Side-chain swaps in a minibinder against an SseB N-terminal domain protein

Target, an SseB protein N-terminal domain-containing protein from Chloroflexota (possibly a single domain of it): MDDDVHALAAEQGLNLEALHAALAALRMHAGGDIFYVFWLPRGRVGSDNGKKRSRTLLAFPSPDAALGFAQRNRLVHPPDVPRLRLLSLAQLLRAILREPSIVALHLVFDTEDLQSYPPGHLPPGLHLTRADVVRLIGAQP

Starting minibinder, 67 residues: LSDSNRYRVRVIRVIIEDEDGNTLAILYQIVLEDDEGRIYEVLADKRGMERFLASMRARGIELIFIN

A model of the two together, with the target as the first chain:
């Protein structure tokens, strides 16, 4: 629906028609508009003995792709019940723009083989830093 | 799948959510390991899982469920 695009445009002060065009181009390059991300509600209020971490947000084209990646990288352990959030491109762009800890968005290609990647390696995909996103949609620097 | 007649099987419940955290679906990842250690993964809803496992048993395949 257009509600998520309207929200992004309003938040960033963007022309709605120009934003639709940018998202259409992005959808073509990413190979889709709907992605699955692992939900990790790790809000850290105050110190938690951990360092602040910059992270890449991985967005998968299907639940199969997400869960296959997690299995190969040993990211799911019993008794975990993985939660996958279904997000549009507009919602993903809002996430990276709103969350300083997310330094990049990685949109995994739908044509990925079932091959394993070593831990710490990203599957093939479209990689966008926050700067790339700002440039793509014309957001203010 | 391979031509194996026996698999070790693990089933993992997966929750699909919308942006607001509302549950859209509950799926099951079926992880199968054959005697050669090869890993196969199938994702289905509850009925699809039940049909998949039943079809394997109907083919004479032994399923050894693990945690």
């Amino acid at each position: 629906m257009d509600d998520d695009v309207h929200a992004l445009a309003a938040e960033q002060g963007l022309n709605l028609e120009a934003l639709h065009a940018a998202l259409a181009a992005l959808r073509m390059h990413a190979g889709g508009d709907i992605f699955y991300v692992f939900w990790l509600p790790r809000g850290r209020v105050g110190s938690d003995n951990g360092k602040k971490r910059s992270r890449t947000l991985l967005a998968f084209p299907s639940p199969d792709a997400a869960l296959g990646f997690a299995q190969r990288n040993r990211l799911v352990h019993p008794p975990d019940v993985p939660r996958l959030r279904l997000l549009s491109l507009a919602q993903l762009l809002r996430a990276i723009l709103r969350e300083p800890s997310i330094v990049a968005l990685h949109l995994v290609f739908d044509t990925e083989d079932l091959q394993s990647y070593p831990p710490g390696h990203l599957p093939p995909g479209l990689h966008l830093t926050r700067a790339d996103v700002v440039r793509l949609i014309g957001a203010q620097p | 799948l391979s031509d194996s007649n026996r698999y070790r099987v693990r089933v993992i419940r997966v929750i699909i959510e919308d942006e607001d955290g509302n549950t859209l679906a509950i799926l099951y990842q079926i992880v199968l390991e054959d005697d050669e250690g090869r890993i196969y993964e199938v994702l289905a809803d509850k009925r699809g899982m039940e049909r998949f496992l039943a079809s394997m048993r109907a083919r004479g395949i032994e399923l050894i469920f693990i945690n």

The binder's first strand lay along target residues 82 to 86, joined to them by backbone hydrogen bonds. Beside this stretch, the site took in target Tyr36, a helix bearing Pro63, Asp64, Leu67 and Gln71, and a loop bearing Val76, Pro78 and Val81. All structures and binding outcomes here were computed, and none came from an experiment. Each mutant was made from the incumbent, the best design so far, and compared with it.

The first mutant was Ile12Leu, in the binder's first strand, where isoleucine rested against target Val76 and Pro82. With this swap made, the incumbent was predicted to be roughly matched, and it stayed. Leucine touched target Pro78 instead, and binder Glu41 lost contact with target Gln71. One nonpolar contact with the loop may have stood in for another.

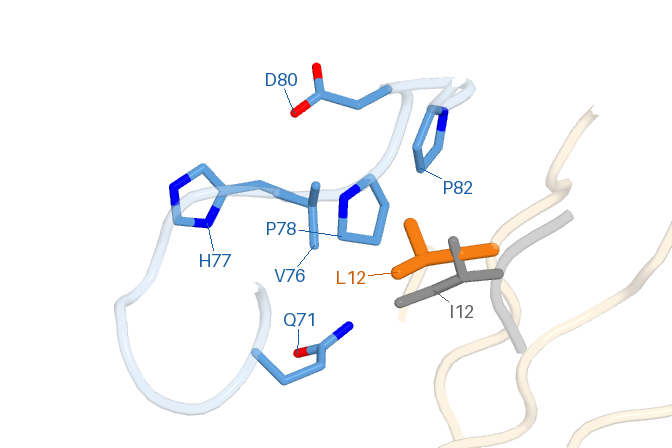
Ile12Leu near target Val76, Pro78 and Pro82, with the old side chain gray, the new one orange and target residues blue. These views use one predicted model apiece and draw its polar contacts as dashes; the discussion ignores those that don't recur across predictions.

Ile16Leu changed a first-strand residue nestled among target Tyr36, Pro63 and Leu84. The mutant was expected to bind more weakly than the incumbent. Leucine kept target Tyr36 and Leu84 but lost Pro63, while binder Arg10 and Arg13 let go of target Gln71 and Val81, respectively. Isoleucine branches close to the backbone, a shape that probably suited both the strand and this patch.

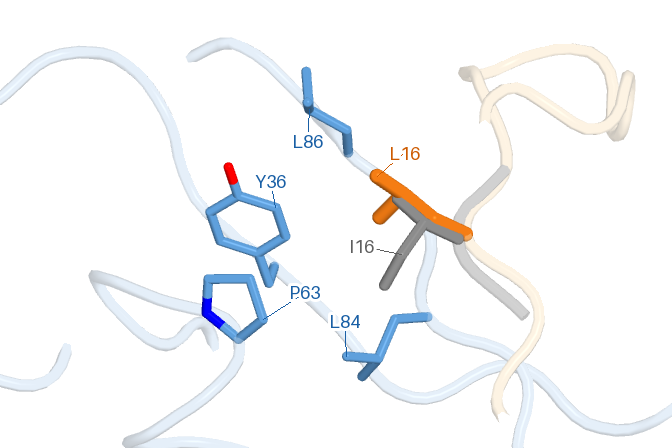
Ile16Leu among target Tyr36, Pro63, Leu84 and Leu86.

Leu27Tyr altered a second-strand residue with no consistent target contact. The takeaway from the prediction was that binding deteriorated. Tyrosine only grazed target Pro63, and the contacts did not explain the loss.

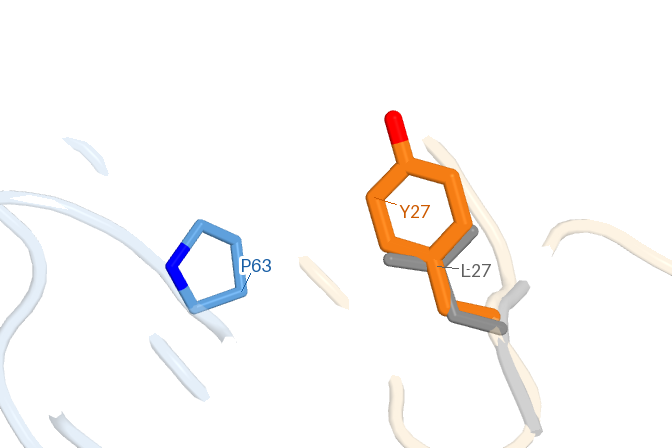
Leu27Tyr beside target Pro63.

Glu17Trp replaced a first-strand glutamate that lay against target Arg83 and Arg85, formed salt bridges to both, and shared backbone hydrogen bonds with target Leu84 and Leu86. If this swap was made, the incumbent remained by far the better predicted binder. The mutant could not be placed reliably on the target. A bulky neutral ring was presumably a poor substitute for a negative charge beside the arginines.

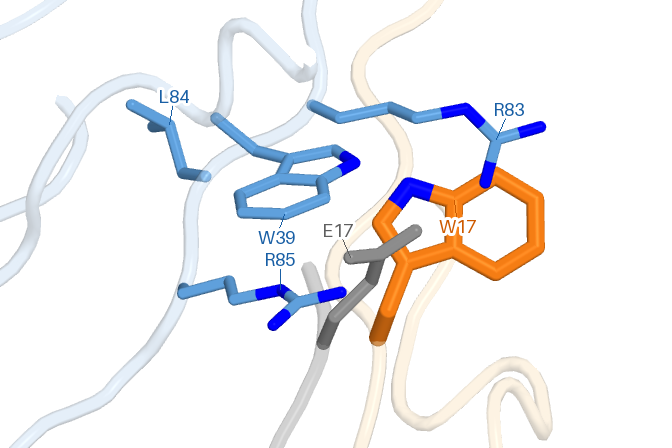
Glu17Trp laid onto the earlier design's pose, with target Trp39, Arg83, Leu84 and Arg85.

Ile16Met returned to the isoleucine that touched target Tyr36, Pro63 and Leu84. This mutant was expected to show far weaker binding, and no dependable bound arrangement emerged. Together with the leucine result, this suggested that hydrophobicity was not enough here and that isoleucine's compact shape mattered.

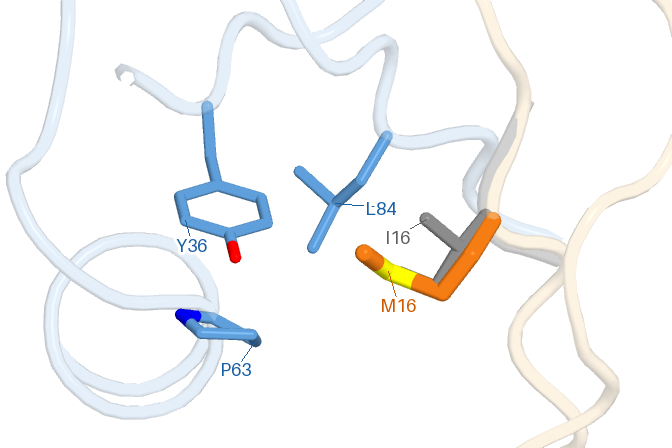
Ile16Met with target Tyr36, Pro63 and Leu84.

Glu41Lys reversed the charge of a third-strand residue lying against target Gln71. The computed upshot was that binding held about steady, so the starting design stayed. Lysine hydrogen-bonded to target Gln115, and binder Gln29 to target Asp64. Meanwhile binder Arg10, Ile12 and Leu43 lost their respective contacts with target Gln71, Pro82 and Leu67. The gains and losses may have cancelled.

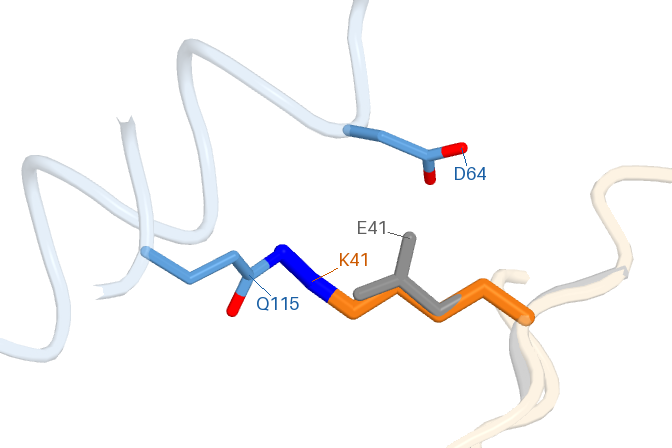
Glu41Lys with target Asp64 and Gln115, the old binder laid onto the new pose.

Arg13Lys/Glu19Lys/Ile39Arg came next. First-strand Arg13 touched target Val81, and third-strand Ile39 had no regular partner. Glu19, in a binder loop, leaned on target Leu87 and Gln91, hydrogen-bonded to Gln91, formed a salt bridge with Arg94 and made a backbone hydrogen bond to Arg85. With these swaps in place, the incumbent was predicted to be outperformed, and the mutant succeeded it. Lys13 still touched target Val81, and Arg39 brushed target Gln71. Lys19 retained only the backbone bond and its packing against target Gln91. The contacts did not account for the gain, and no single swap could be credited.

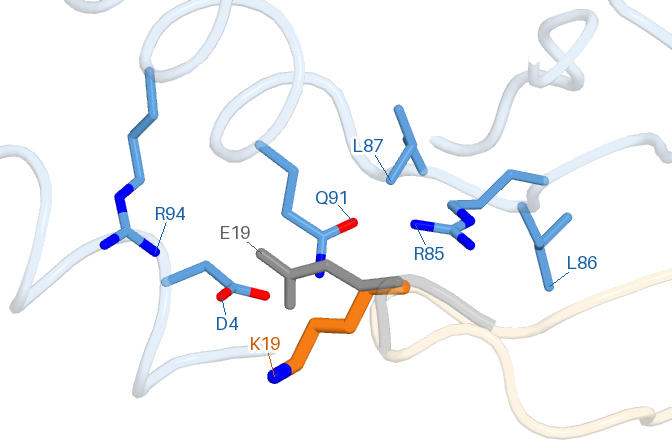
Glu19Lys with target Arg85, Leu87, Gln91 and Arg94.

Val14Asn/Ile15Met/Leu43Arg changed three nonpolar residues. In the first strand, Val14 sat against target Leu67 and Leu84, while Ile15 touched target Val81 and Arg83 and paired its backbone with Pro82 and Leu84. Third-strand Leu43 covered target Pro63, Asp64 and Leu67. The mutant was expected to bind far more weakly than the incumbent, and its position on the target was uncertain. Putting polar groups against target Leu67 was a plausible cause, though the swaps were not separated.

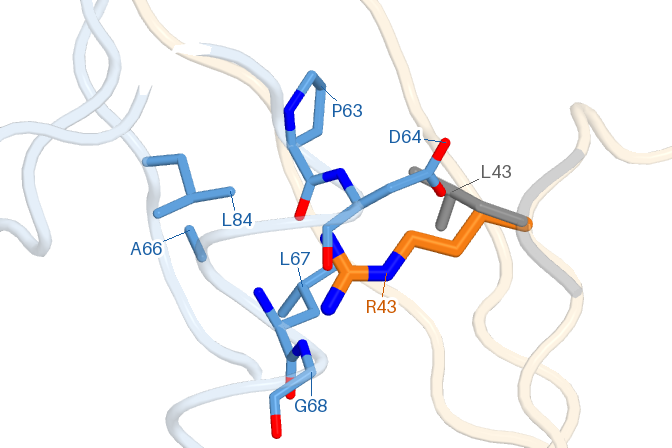
Leu43Arg laid onto the earlier design's pose, with target Pro63, Asp64 and Leu67.

Glu41Gln removed the charge from the third-strand glutamate near target Gln71. In short, predicted binding declined. Glutamine made only glancing contact with target Asp64 and Gln115. Binder Val14 gained target Pro82, and binder Gln29 traded packing against target Gln71 for a hydrogen bond to Asp64. Binder Ile12 and Leu43, however, lost target Val76 and Leu67, respectively. Lysine had caused a similar rearrangement without a penalty, so the reason remained unclear.

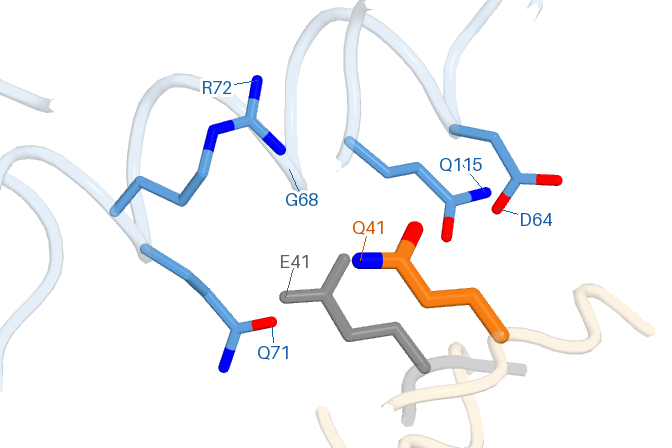
Glu41Gln with target Asp64, Gln71 and Gln115.

Asp18Ala/Leu24Phe/Gln29Phe involved a binder loop and the second strand. Asp18 made a backbone hydrogen bond to target Arg85, Leu24 rested on target Leu86, and Gln29 both touched and hydrogen-bonded to target Gln71. If these swaps went in, the incumbent was by far the stronger binder in the prediction. No trustworthy complex emerged. The lost glutamine hydrogen bond, crowding by the rings or an altered loop could each have contributed.

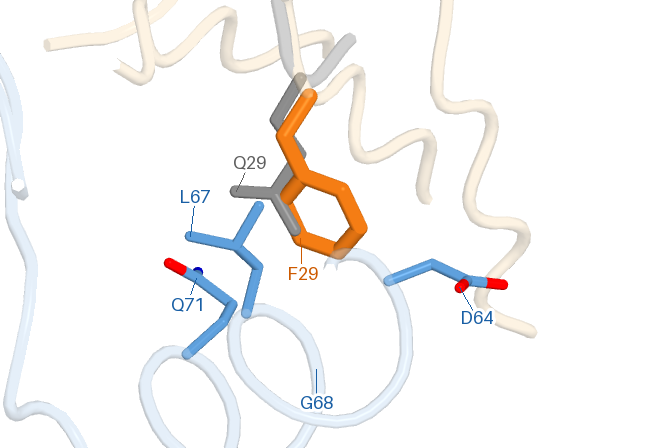
Gln29Phe with target Asp64, Leu67, Gly68 and Gln71.

Val14Trp enlarged the first-strand valine facing target Leu67 and Leu84. The mutant was predicted to show much weaker binding and had no well-defined placement. Tryptophan was probably too large to fit while the neighbouring backbone stayed paired with the target.

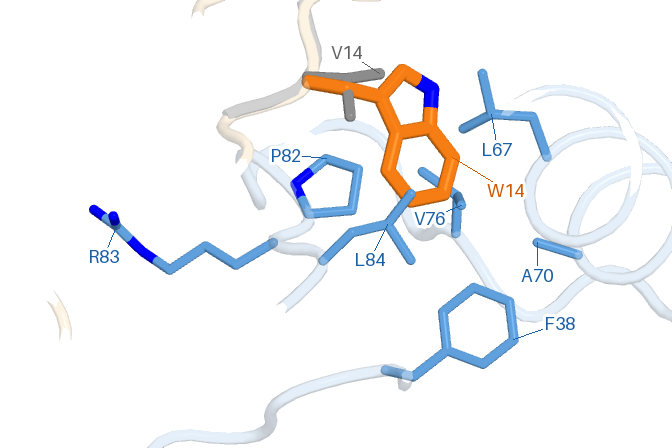
Val14Trp with target Phe38, Leu67, Pro82 and Leu84.

Lys13Ser/Asp18Met/Arg39Lys changed the lysine on target Val81, the loop aspartate with a backbone bond to target Arg85, and the arginine skimming target Gln71. The takeaway was a steep fall in predicted binding, with no reliable complex to inspect. Both mutants that replaced binder Asp18 fared badly, hinting that it supported the loop, but each carried other swaps.

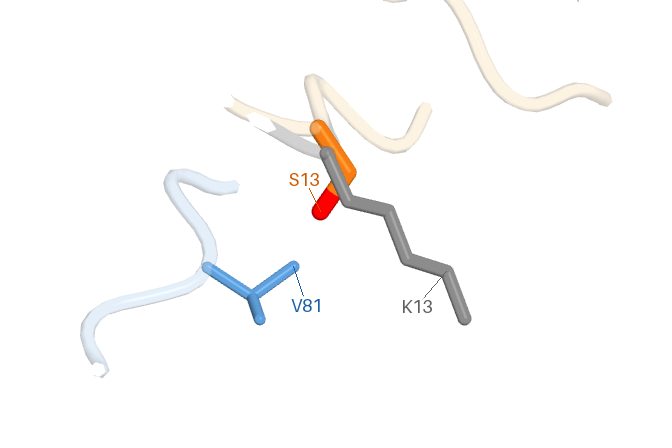
Lys13Ser laid onto the earlier design's pose, beside target Val81.

Arg10Gln shortened and neutralized a first-strand residue that hydrogen-bonded to target Gln71. Once this swap was made, the incumbent was predicted to be surpassed, and Gln10 was carried forward. Glutamine lightly touched target Gln71 and Pro78. Those contacts did not explain the gain, though shedding positive charge near an arginine-bearing target surface might have helped.

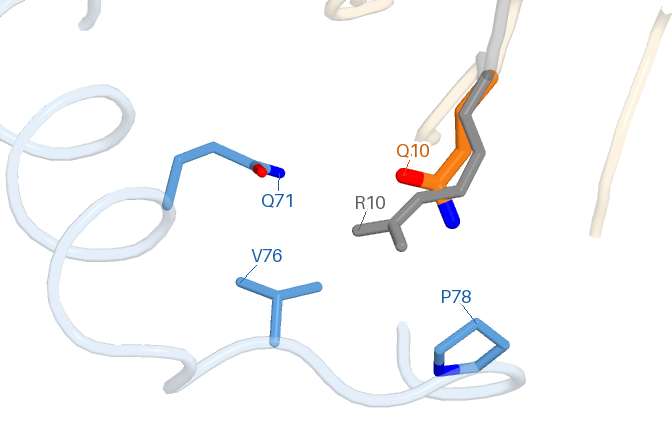
Arg10Gln with target Gln71, Val76 and Pro78.

In Lys13Trp/Ile15Gln/Gly21Tyr, the old lysine touched target Val81, the isoleucine lay across target Val81 and Arg83 within the paired strand, and the loop glycine just reached target Arg85. The mutant was expected to bind far less well than the incumbent, and its bound position was unresolved. Loss of nonpolar packing at binder position 15 or of glycine's flexibility might have been responsible, as might the added bulk.

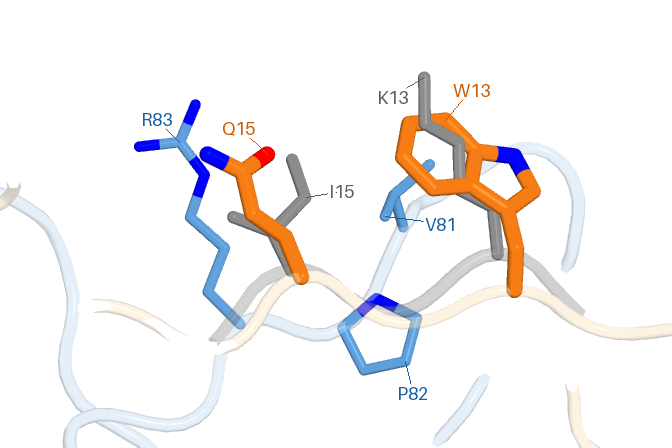
Ile15Gln and Lys13Trp with target Val81, Pro82 and Arg83.

Arg39Val replaced the third-strand arginine that brushed target Gln71. The computed result was that binding worsened. Valine made no lasting target contact, and binder Glu17 lost its packing against target Arg85. The shorter side chain's reach may have mattered in this background, although the arginine's contact had been faint.

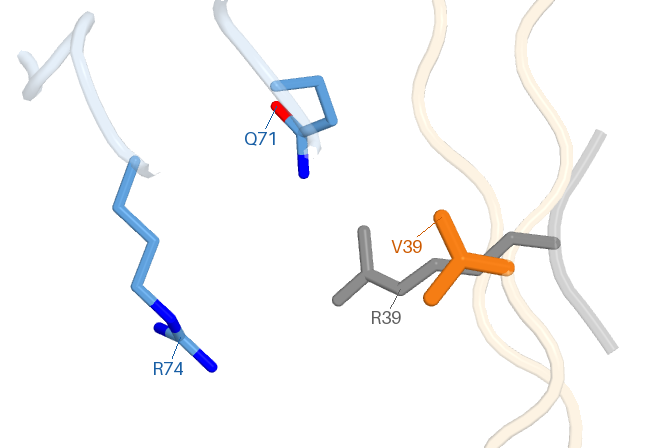
Arg39Val with target Gln71 and Arg74.

Val14Tyr put a different ring in place of the valine against target Leu67 and Leu84. With this swap, the incumbent was left far ahead in predicted binding. The mutant found no convincing seat on the target. As with tryptophan, the likely trouble was too little room for an aromatic side chain.

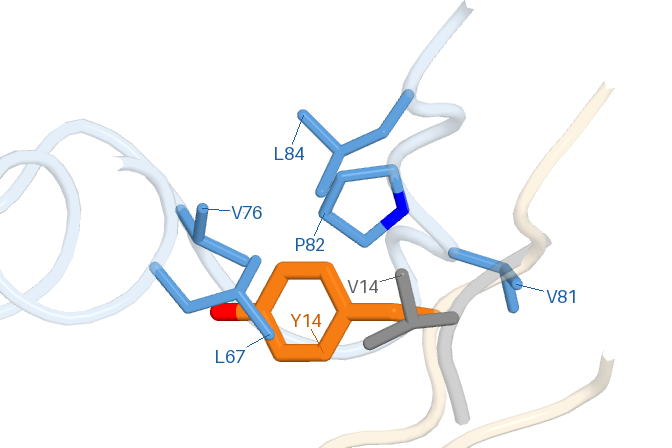
Val14Tyr with target Leu67, Val76, Pro82 and Leu84.

Glu41Leu changed the third-strand glutamate, which by then only grazed target Gly68 and Gln71. The mutant was expected to bind more strongly, and it became the incumbent. Leucine settled against target Gln71. Since neither lysine nor glutamine had helped in earlier backgrounds, the gain probably came from nonpolar packing on the helix more than from removing the negative charge.

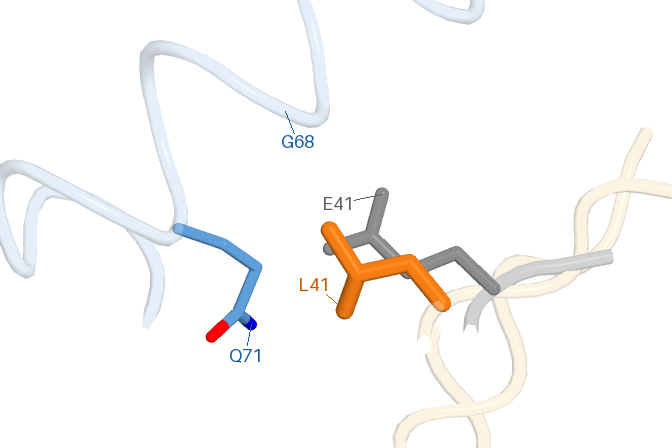
Glu41Leu with target Gly68 and Gln71.

Arg39Val was then made alongside Leu41. In this incumbent, the arginine hydrogen-bonded to target Gln71 and sat near the like charge of target Arg74. The takeaway this time was that predicted binding stayed about level, and Arg39 was kept. Valine made slight contact with target Gln71. Relief of repulsion may have offset the lost hydrogen bond, and the contrast with the earlier Arg39Val suggested that this position depended on its neighbours.

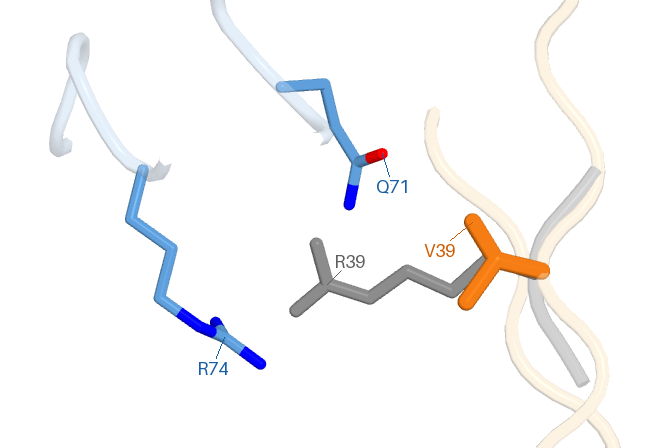
Arg39Val beside target Gln71 and Arg74.

Lys13Tyr/Ile16Tyr/Glu17Arg fell wholly within the first strand. Lys13 touched target Val81, Ile16 met target Tyr36, Pro63 and Leu84, and Glu17 formed salt bridges with target Arg83 and Arg85 alongside its backbone pairing. If these swaps were made, the incumbent remained much the better predicted binder. The mutant could not be positioned with any certainty. Charge repulsion at binder position 17 and a poor fit at 16 would both agree with the earlier single swaps, though neither was isolated here.

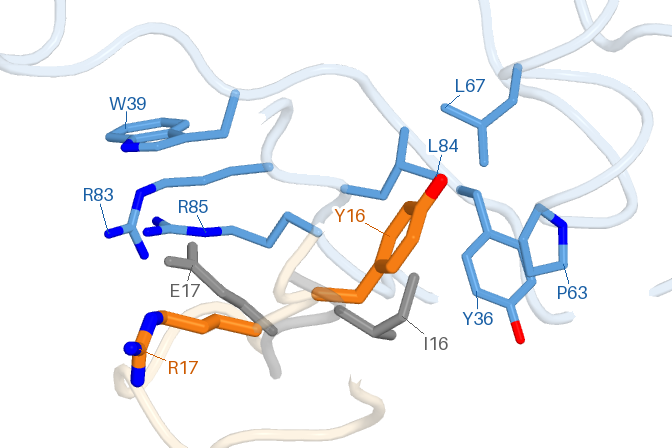
Ile16Tyr and Glu17Arg laid onto the earlier design's pose, with target Tyr36, Pro63, Arg83, Leu84 and Arg85.

The best design overall carried Arg10Gln/Arg13Lys/Glu19Lys/Ile39Arg/Glu41Leu. It was predicted to bind far better than the starting design, and its interface was modelled with confidence.

Final sequence: LSDSNRYRVQVIKVIIEDKDGNTLAILYQIVLEDDEGRRYLVLADKRGMERFLASMRARGIELIFIN

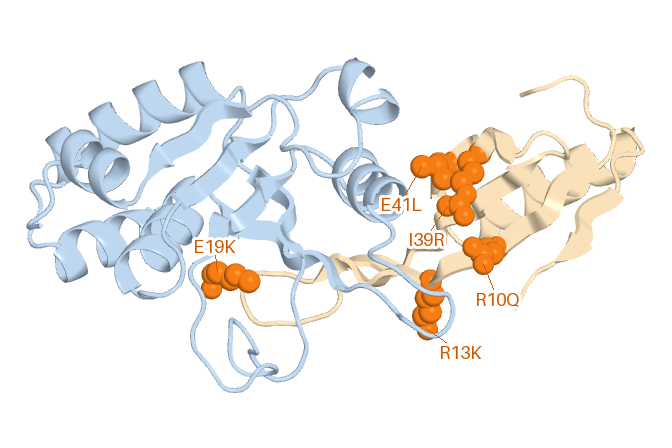
The whole final complex, with the target pale blue, the binder pale orange and side chains that differ from the start as orange spheres.

The predictions favored a binder whose first strand paired with the backbone of target Pro82, Leu84 and Leu86 and carried compact, branched, nonpolar side chains. Val14 faced target Leu67 and Leu84, Ile15 lay on target Val81 and Arg83, and Ile16 fitted among target Tyr36, Pro63 and Leu84. Next to them, acidic Glu17 met target Arg83 and Arg85. Binder Ile12, Leu24, Leu27 and Leu43 added nonpolar contacts around this core.

The predicted gains came at the edges, from neutral glutamine at binder position 10, leucine at 41 against target Gln71, and Lys13, Lys19 and Arg39 as a set. On the binder, the predictions argued against aromatic rings at 14, tyrosine at 27, glutamine at 41, giving up the acid at 17, and even leucine or methionine in place of Ile16.